The target is the diphtheria toxin repressor from Actinomycetes.

Target sequence: MDLSEITPVAQDYLKVIWAATEWGGPPITATALAARMGTTTPNVSDTVKRLAAQGLVEYQPYKPVMLTERGEKYAIAMVRRHRLLETFLATTLGYPWEEVHDEAERLEHAASETMIERIEALLGNPATDPHGDPIPTATGQISRSINATRLTHATPGDYEIIRISDADSSQLAGFRRQEIVPGAIVNVAGAGPHQDRVLLTDADGKTIVLTPEQAGVIWVAPSPGVGGSTPL

Starting nanobody sequence: QVQLQESGGGLVQAGGSLRLSCAASGFFRGPYYMGWYRQAPGKEREFVAWILLVVNTKYADSVKGRFTISRDNAKNTVYLQMNSLKPEDTAVYYCARGNFELMDKLKYWGQGTQVTVSS

This is the structural model for those sequences.
Amino acid sequence: MDLSEITPVAQDYLKVIWAATEWGGPPITATALAARMGTTTPNVSDTVKRLAAQGLVEYQPYKPVMLTERGEKYAIAMVRRHRLLETFLATTLGYPWEEVHDEAERLEHAASETMIERIEALLGNPATDPHGDPIPTATGQISRSINATRLTHATPGDYEIIRISDADSSQLAGFRRQEIVPGAIVNVAGAGPHQDRVLLTDADGKTIVLTPEQAGVIWVAPSPGVGGSTPL
Amino acid sequence: QVQLQESGGGLVQAGGSLRLSCAASGFFRGPYYMGWYRQAPGKEREFVAWILLVVNTKYADSVKGRFTISRDNAKNTVYLQMNSLKPEDTAVYYCARGNFELMDKLKYWGQGTQVTVSS
Repeated sequence: MDLSEITPVAQDYLKVIWAATEWGGPPITATALAARMGTTTPNVSDTVKRLAAQGLVEYQPYKPVMLTERGEKYAIAMVRRHRLLETFLATTLGYPWEEVHDEAERLEHAASETMIERIEALLGNPATDPHGDPIPTATGQISRSINATRLTHATPGDYEIIRISDADSSQLAGFRRQEIVPGAIVNVAGAGPHQDRVLLTDADGKTIVLTPEQAGVIWVAPSPGVGGSTPL
Repeated sequence: QVQLQESGGGLVQAGGSLRLSCAASGFFRGPYYMGWYRQAPGKEREFVAWILLVVNTKYADSVKGRFTISRDNAKNTVYLQMNSLKPEDTAVYYCARGNFELMDKLKYWGQGTQVTVSS
């Protein structure tokens, strides 16, 4: 499979279409895709029709856009490039995690497979990127956490932060300042009296208050407790 | 329970060497660093060394040039090679793990391994 056989625009479309369902979201509509791509619905329709003619997507008017098996292989290869570049930018070049998405978007279309493989080796074959998203293997395999749920749907208890969506980078800097990062352990409080806020307590006992919008971009999984974090 | 398991501690004469190992289990979220801290009797825990991914390392001044941290990603294990040991190095050595964005906020610790350096 050769990514240079499709245009950078096609590469972006396939990646976005794939990502729409990655964490339990619905298949993407043309309207949502236009918003994500920063373009118009007619332009999206034209592009999706071309992708359909290439056998990369299945598209019918007023229906969500679906990837074909061939389209999915291209999409996963692009996601792999994107997430390896994000990890390289953040850990090796010192980019803040709220800036790596846009830089990776600029780089991924030009990167060679050799460059990506060397970056992966340099990084020690990372399993997840800075935001907690899984990095597909060279063969397209993806390891997923089946117990993850949105923070907005979490019942009271102890949780590990699994992944934070990077679709809206404006929130990421705030999360970093509040120490809301993948791997962090938080306690989700029971519902406060008649508020739509989400209340968390971190491992240091600090209270964190999130809006539903903030909580809606955070995925968590139940934590088996504070194993190995406190010396005896 | 314990997601980090230290080994390799023991009794050694001054000037000797030991190699500590820290085996990590479980799935790690995002890029992370691993490091070593130590606590002598009656003292507060102090930083010794950390490694981020494979190549990015930092050492406390008191151990620089004598200790080397390294990581074997295939075994998910971090090592601390301790050379030219001094009685002042006597402590319980703890392995720790943290998210790279929060390098000064260690949240997860092993049980510790005793290192005793006799004069």

All structures and binding effects described here are computed, and none has been measured.

The mutant L53→R/F100→N ranks far worse than the starting nanobody, which serves as the reference. Before the edits, binder L53 rests against target T91 and L123, and binder F100 against target A90, T91 and P130. The mutant cannot be placed reliably on the target. Charged or polar side chains probably suit this largely nonpolar patch poorly, though the two edits cannot be judged separately.

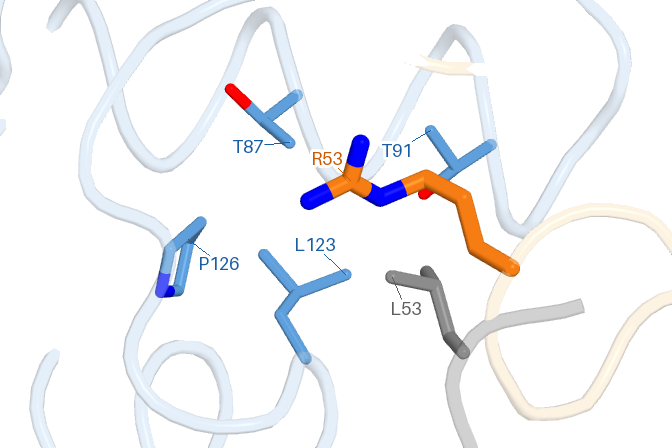
Binder edit L53→R is shown beside target T87, T91, L123 and P126, with the old side chain gray, the new one orange and target residues blue. Here and below, any dashes link polar atoms that lie close in one sampled model; the discussion ignores those that don't recur across predictions.

R29→L/G30→S also ranks far worse. In the reference, binder R29 in CDR1 forms a salt bridge with target E160 and lies against I162, P182 and G183, while the backbone of binder G30 hydrogen-bonds to target T128. No dependable pose emerges for the mutant. Leucine lacks arginine's charge, reach and hydrogen-bonding groups, which may account for the result.

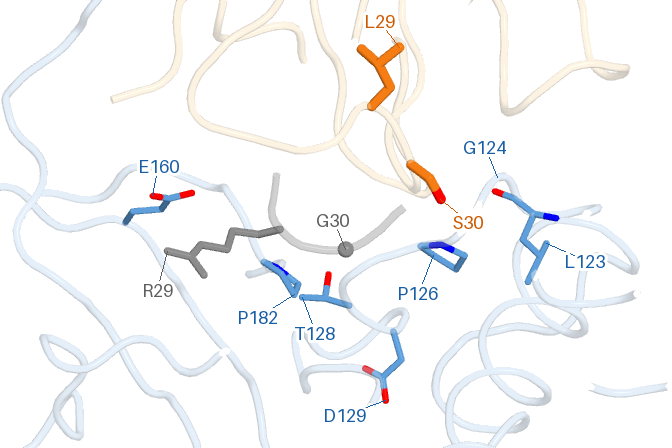
R29→L/G30→S is laid onto the reference pose, near target residues including T128, E160 and P182.

R29→F/P31→F is expected to hurt binding greatly. It removes the same arginine along with binder P31, which sits against target T91, D129 and P130, and it leaves the binding mode uncertain. Two bulky rings cannot supply arginine's polar interactions, and replacing proline may also change the shape of the loop.

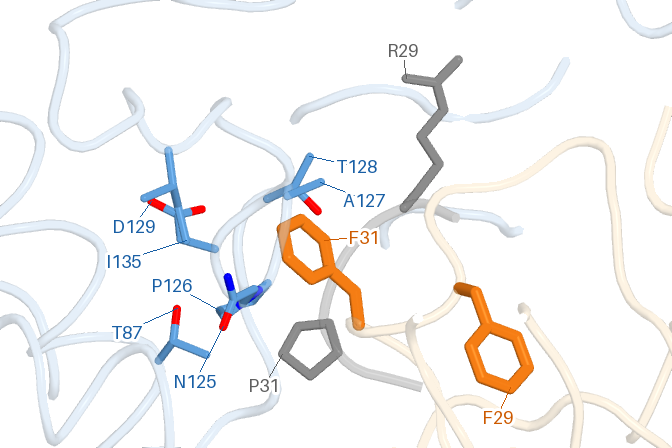
R29→F/P31→F is overlaid on the reference pose, with target T87, N125 to D129 and I135.

With F100→S/Y108→F, the design ranks far below the reference. Serine is too small to cover target A90, T91 and P130 as binder F100 does, and the second edit strips the hydroxyl from binder Y108, a residue that hydrogen-bonds to the backbone of target G183. Either CDR3 loss could matter, but the mutant's placement is too uncertain to tell.

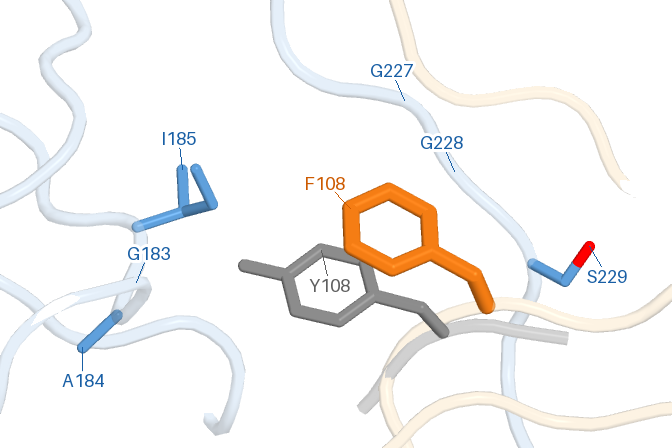
Y108→F is shown with target G183 to I185 and G227 to S229.

The mutant N99→K/K105→Y ranks much worse. Binder N99 touches target V181 and hydrogen-bonds to the backbone of P182, while binder K105 pairs with the negative charge of target E179. The mutant yields no trustworthy complex. Plausibly, lysine is too long to reproduce asparagine's close fit, and tyrosine cannot replace a salt bridge.

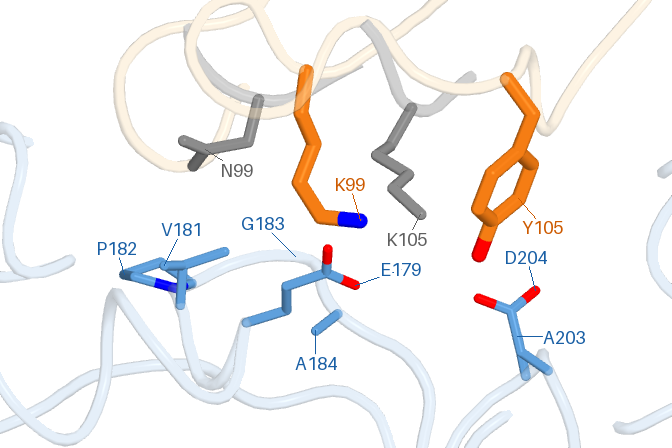
N99→K/K105→Y appears beside target E179, V181 to A184, A203 and D204.

F100→G/Y108→D is expected to hurt severely. Glycine leaves no side chain to cover target A90, T91 and P130, and aspartate may be too short to reach the target G183 backbone as tyrosine does. New contacts cannot be assigned reliably, but the outcome matches those of the other mutants lacking a ring at binder position 100.

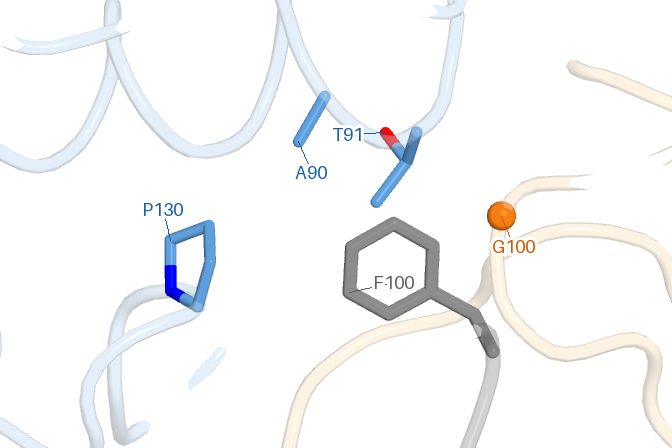
F100→G is shown against target A90, T91 and P130.

G30→S/V54→G ranks better and becomes the reference, so both edits are carried forward. Neither new residue holds a steady contact: the bond from binder G30 to target T128 disappears, as does the faint contact of binder V54 with target L122 and G124. Instead the nanobody shifts, and its V2 settles against target I185 and G225, making a backbone-to-backbone hydrogen bond with the latter. Binder P31 leaves target T91 and P130, and binder K105 loses its packing against target E179. The benefit seems to come from the new pose and cannot be assigned to either edit.

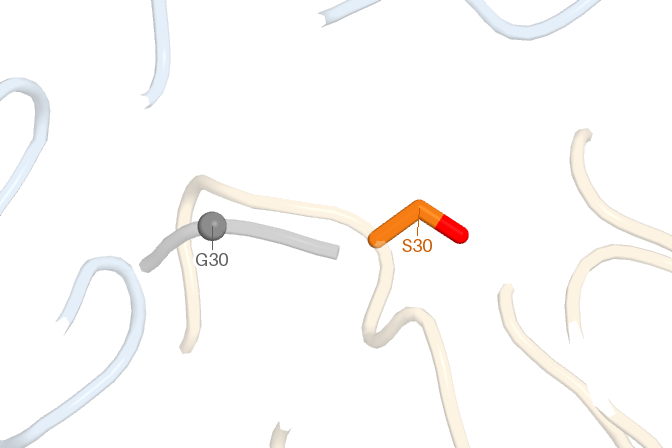
G30→S is shown with the old binder laid onto the new pose, and no target residue is near enough to draw.

Against this reference, P31→T/K107→H ranks far worse. Binder K107 forms salt bridges with target E179, D202 and D204, whereas histidine, mostly uncharged at neutral pH, lies against target G183 and A184. Binder position 31, previously without a stable partner, only grazes target T87 and T128 to P130. The pose moves and binder V2 loses its hold, although binder N56 bonds to the target T91 backbone and binder K105 pairs with target D204. Losing the charge at 107 is a likely cause.

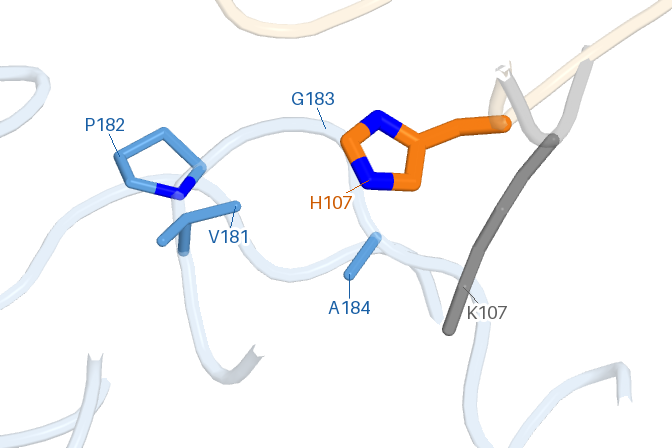
K107→H is shown near target V181 to A184, with the old binder laid onto the new pose.

P31→S/E101→L ranks worse. Binder E101 hydrogen-bonds to the backbone of target W97 and lies against W97 and R176. Leucine touches target W97 and V181 but loses the hydrogen bond, and serine at 31, like the proline, has no lasting contact. A shift in pose frees binder V2 from target I185 and G225. New contacts from binder R29, S30 and K105 to target E160, T128 and E179, respectively, apparently do not make up for these losses.

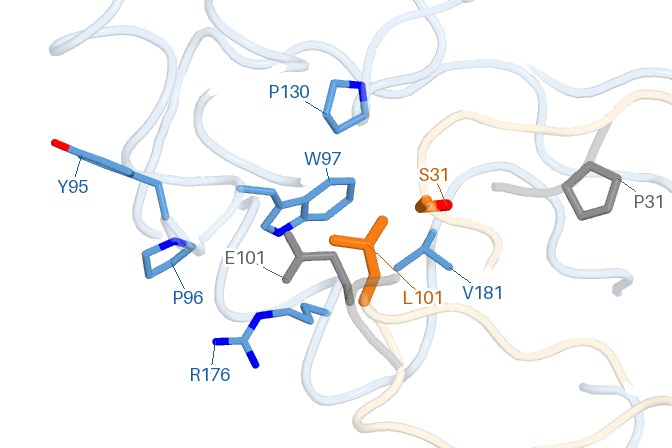
P31→S/E101→L is drawn with target Y95 to W97, P130, R176 and V181.

L52→I/K107→L is expected to hurt substantially. Binder position 52 contacts target T91 with either side chain, but leucine at 107 gives up the salt bridges and merely brushes target T230 to L232. The nanobody moves, losing its V2 contacts while its N56, N73 and K105 gain others. Since the edit at 52 is conservative, the lost lysine charge is again the more probable explanation.

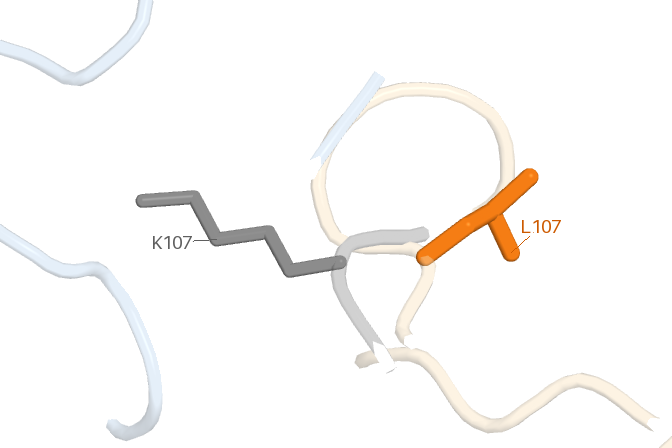
K107→L is shown with the old binder superposed on the new pose and no target residue within drawing distance.

The mutant F28→T/F100→Y ranks better, and both edits join the reference. Binder F28 lies across target E160, I162, A221 and P222. Threonine keeps the backbone hydrogen bond to E160, adds a side-chain bond to it, and fits against target I146 and I162. Tyrosine at 100 keeps a ring on target A90 and P130, though no longer on T91. Binder R97 and W109 lose contacts with target G183 and T230, respectively. The added bond to E160 is a plausible source of the gain, but this mutant does not isolate it.

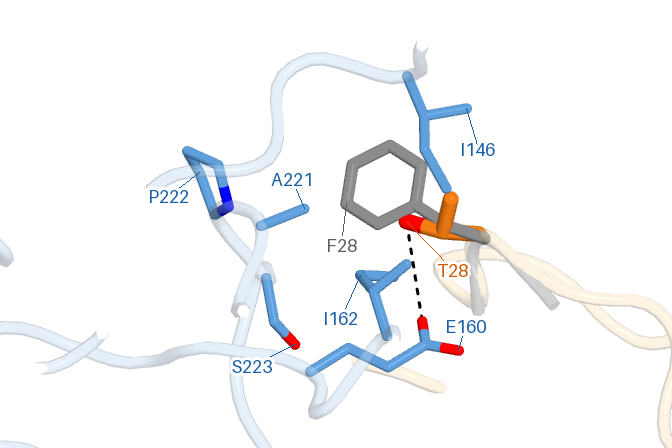
F28→T is shown among target I146, E160, I162 and A221 to S223.

Made on the updated reference, P31→T/K107→H again ranks far worse. Binder T31 now hydrogen-bonds to target T128, where proline had no steady contact, but H107 only skims target E179 and D204. Binder T28 also loses its packing with target I162, and binder Y32 with target T87 and T91. The new hydrogen bonds appear to be a poor exchange for this packing and the lysine's salt bridges.

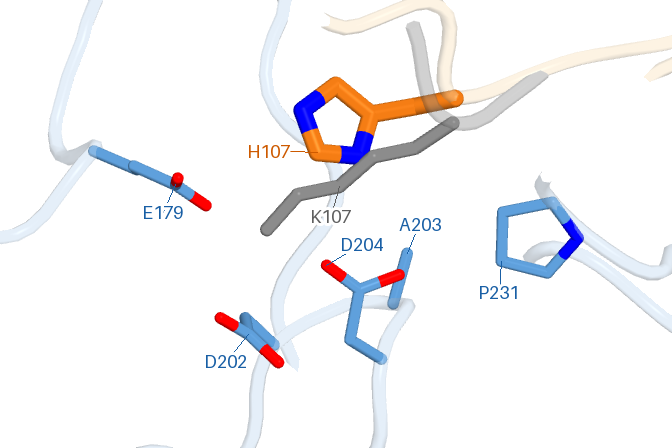
K107→H is drawn with target E179, D202 to D204 and P231.

R29→L/Y32→F ranks much worse than the reference. Binder R29 here hydrogen-bonds to target T128, touches P182 and bonds through its backbone to E160. Binder Y32 rests on target T87, T91 and P130 and hydrogen-bonds to the backbone of T128 and D129. The mutant has no convincing pose, which suggests that nonpolar bulk cannot stand in for the polar tip of one or both side chains.

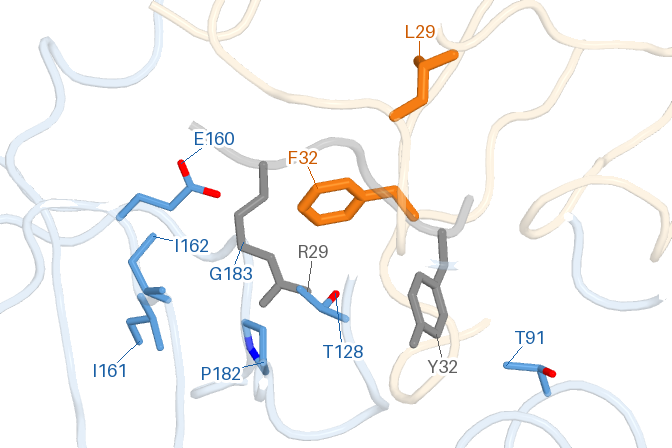
R29→L/Y32→F appears with target T91, T128, E160 to I162, P182 and G183.

T28→F/V55→S is expected to hurt. Phenylalanine regains its contacts with target A221 and P222 but lacks threonine's side-chain bond to E160, and serine scarcely reaches target L122, against which binder V55 packs. Binder R97 recovers its bond to target G183, while binder Q1, V2 and R29 lose contacts. The result fits a preference for threonine at 28, although weaker packing at 55 could also explain it.

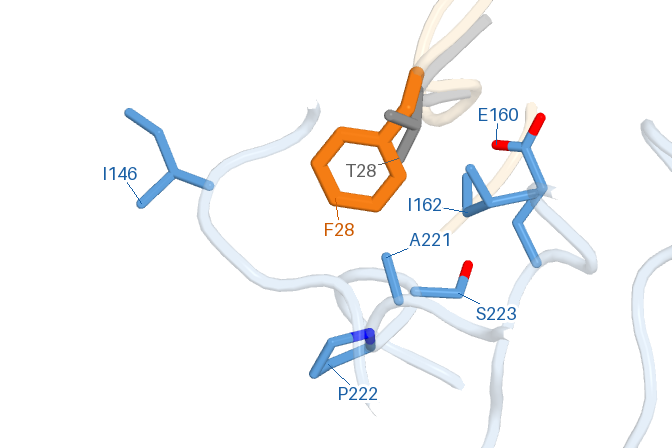
T28→F is shown beside target I146, E160, I162 and A221 to S223.

With F27→L/Y100→V, the nanobody ranks far worse. Binder F27 lies against target I185, whereas leucine, in a shifted pose, contacts target E160 and I162. Valine at 100 hardly touches target A90 and no longer reaches P130, and binder Q1 and V2 lose contacts with target G227 and G225. This is consistent with a need for a ring at 100, though the ring at 27 may matter too.

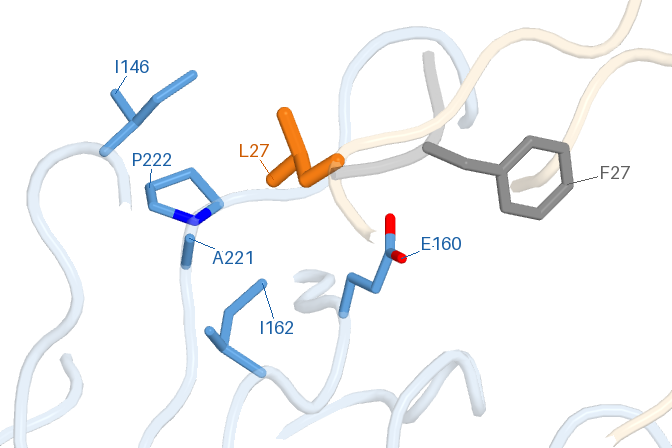
F27→L is shown near target I146, E160, I162, A221 and P222, with the old binder laid onto the new pose.

N99→M/Y108→V is expected to hurt binding greatly. In the reference, binder N99 and Y108 hydrogen-bond to the target backbone at P182 and I185, and pack against target V181 and I185, respectively. The mutant finds no reliable placement. Neither new side chain can donate a hydrogen bond, which probably makes them poor partners for this stretch of backbone.

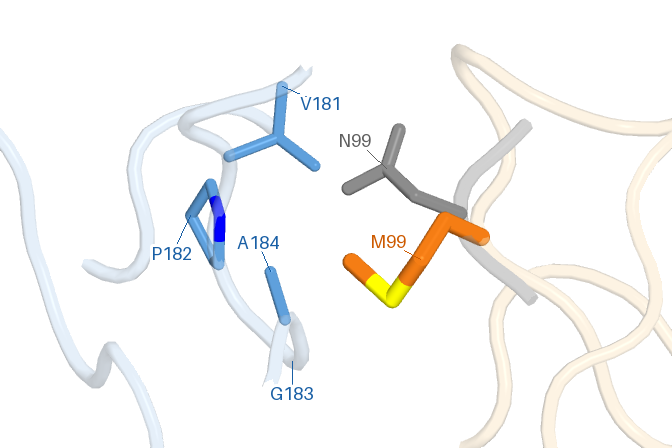
N99→M is drawn alongside target V181 to A184.

R29→F/E101→L ranks far worse. Phenylalanine only grazes target T128, to which arginine hydrogen-bonds. Leucine touches target W97, P130 and V181, but loses glutamate's bond to the W97 backbone and the salt bridge it makes with target R176 in this reference. Binder V2 also parts from target G225 and V226. Nonpolar contact again seems unable to replace specific polar interactions.

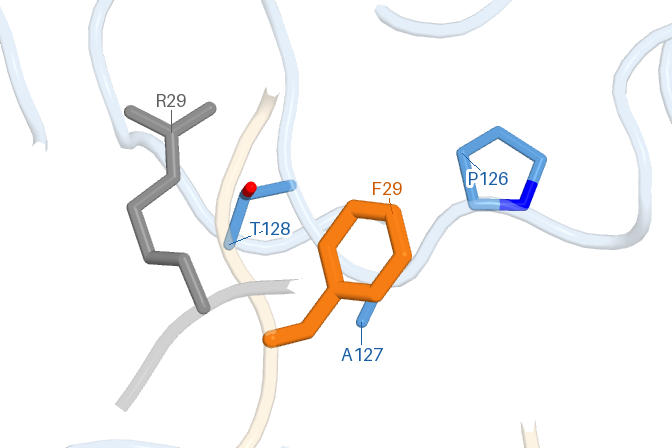
R29→F is shown near target P126 to T128, with the old binder superposed on the new pose.

The best design overall is F28→T/G30→S/V54→G/F100→Y. It ranks far better than the starting nanobody, and its interface is predicted with moderate confidence.

Final nanobody sequence: QVQLQESGGGLVQAGGSLRLSCAASGFTRSPYYMGWYRQAPGKEREFVAWILLGVNTKYADSVKGRFTISRDNAKNTVYLQMNSLKPEDTAVYYCARGNYELMDKLKYWGQGTQVTVSS

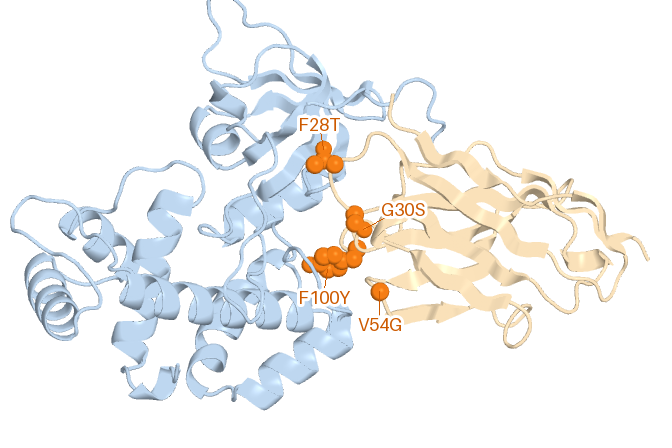
The whole final complex is shown with the target pale blue, the binder pale orange and side chains that differ from the start as orange spheres.

The predictions favor a binder that covers the target's nonpolar patch around A90, T91 and P130 with aromatic rings, Y32 and either tyrosine or phenylalanine at 100. Beside them, aliphatic binder residues L52, L53 and V55 meet target T91, L122 and L123. Around this patch, the favored side chains are polar and specifically matched: binder T28 to target E160, R29 to target T128, E101 to target W97 and R176, and N99 and Y108 to the target backbone at P182 and I185. The acidic target cluster of E179, D202 and D204 calls for positive charge, most clearly binder K107, supported by K105. Small residues at binder positions 30 and 54 accompany the preferred pose, in which binder F27 rests on target I185 and the binder's N-terminus lies along target P224 to G227.

The predictions disfavor removing the ring at binder position 100, neutralizing K107, and exchanging the binder's hydrogen-bonding side chains for nonpolar ones. Because every mutant carries two edits, these preferences are inferences, best supported at binder positions 29, 100 and 107, where different substitutions point the same way.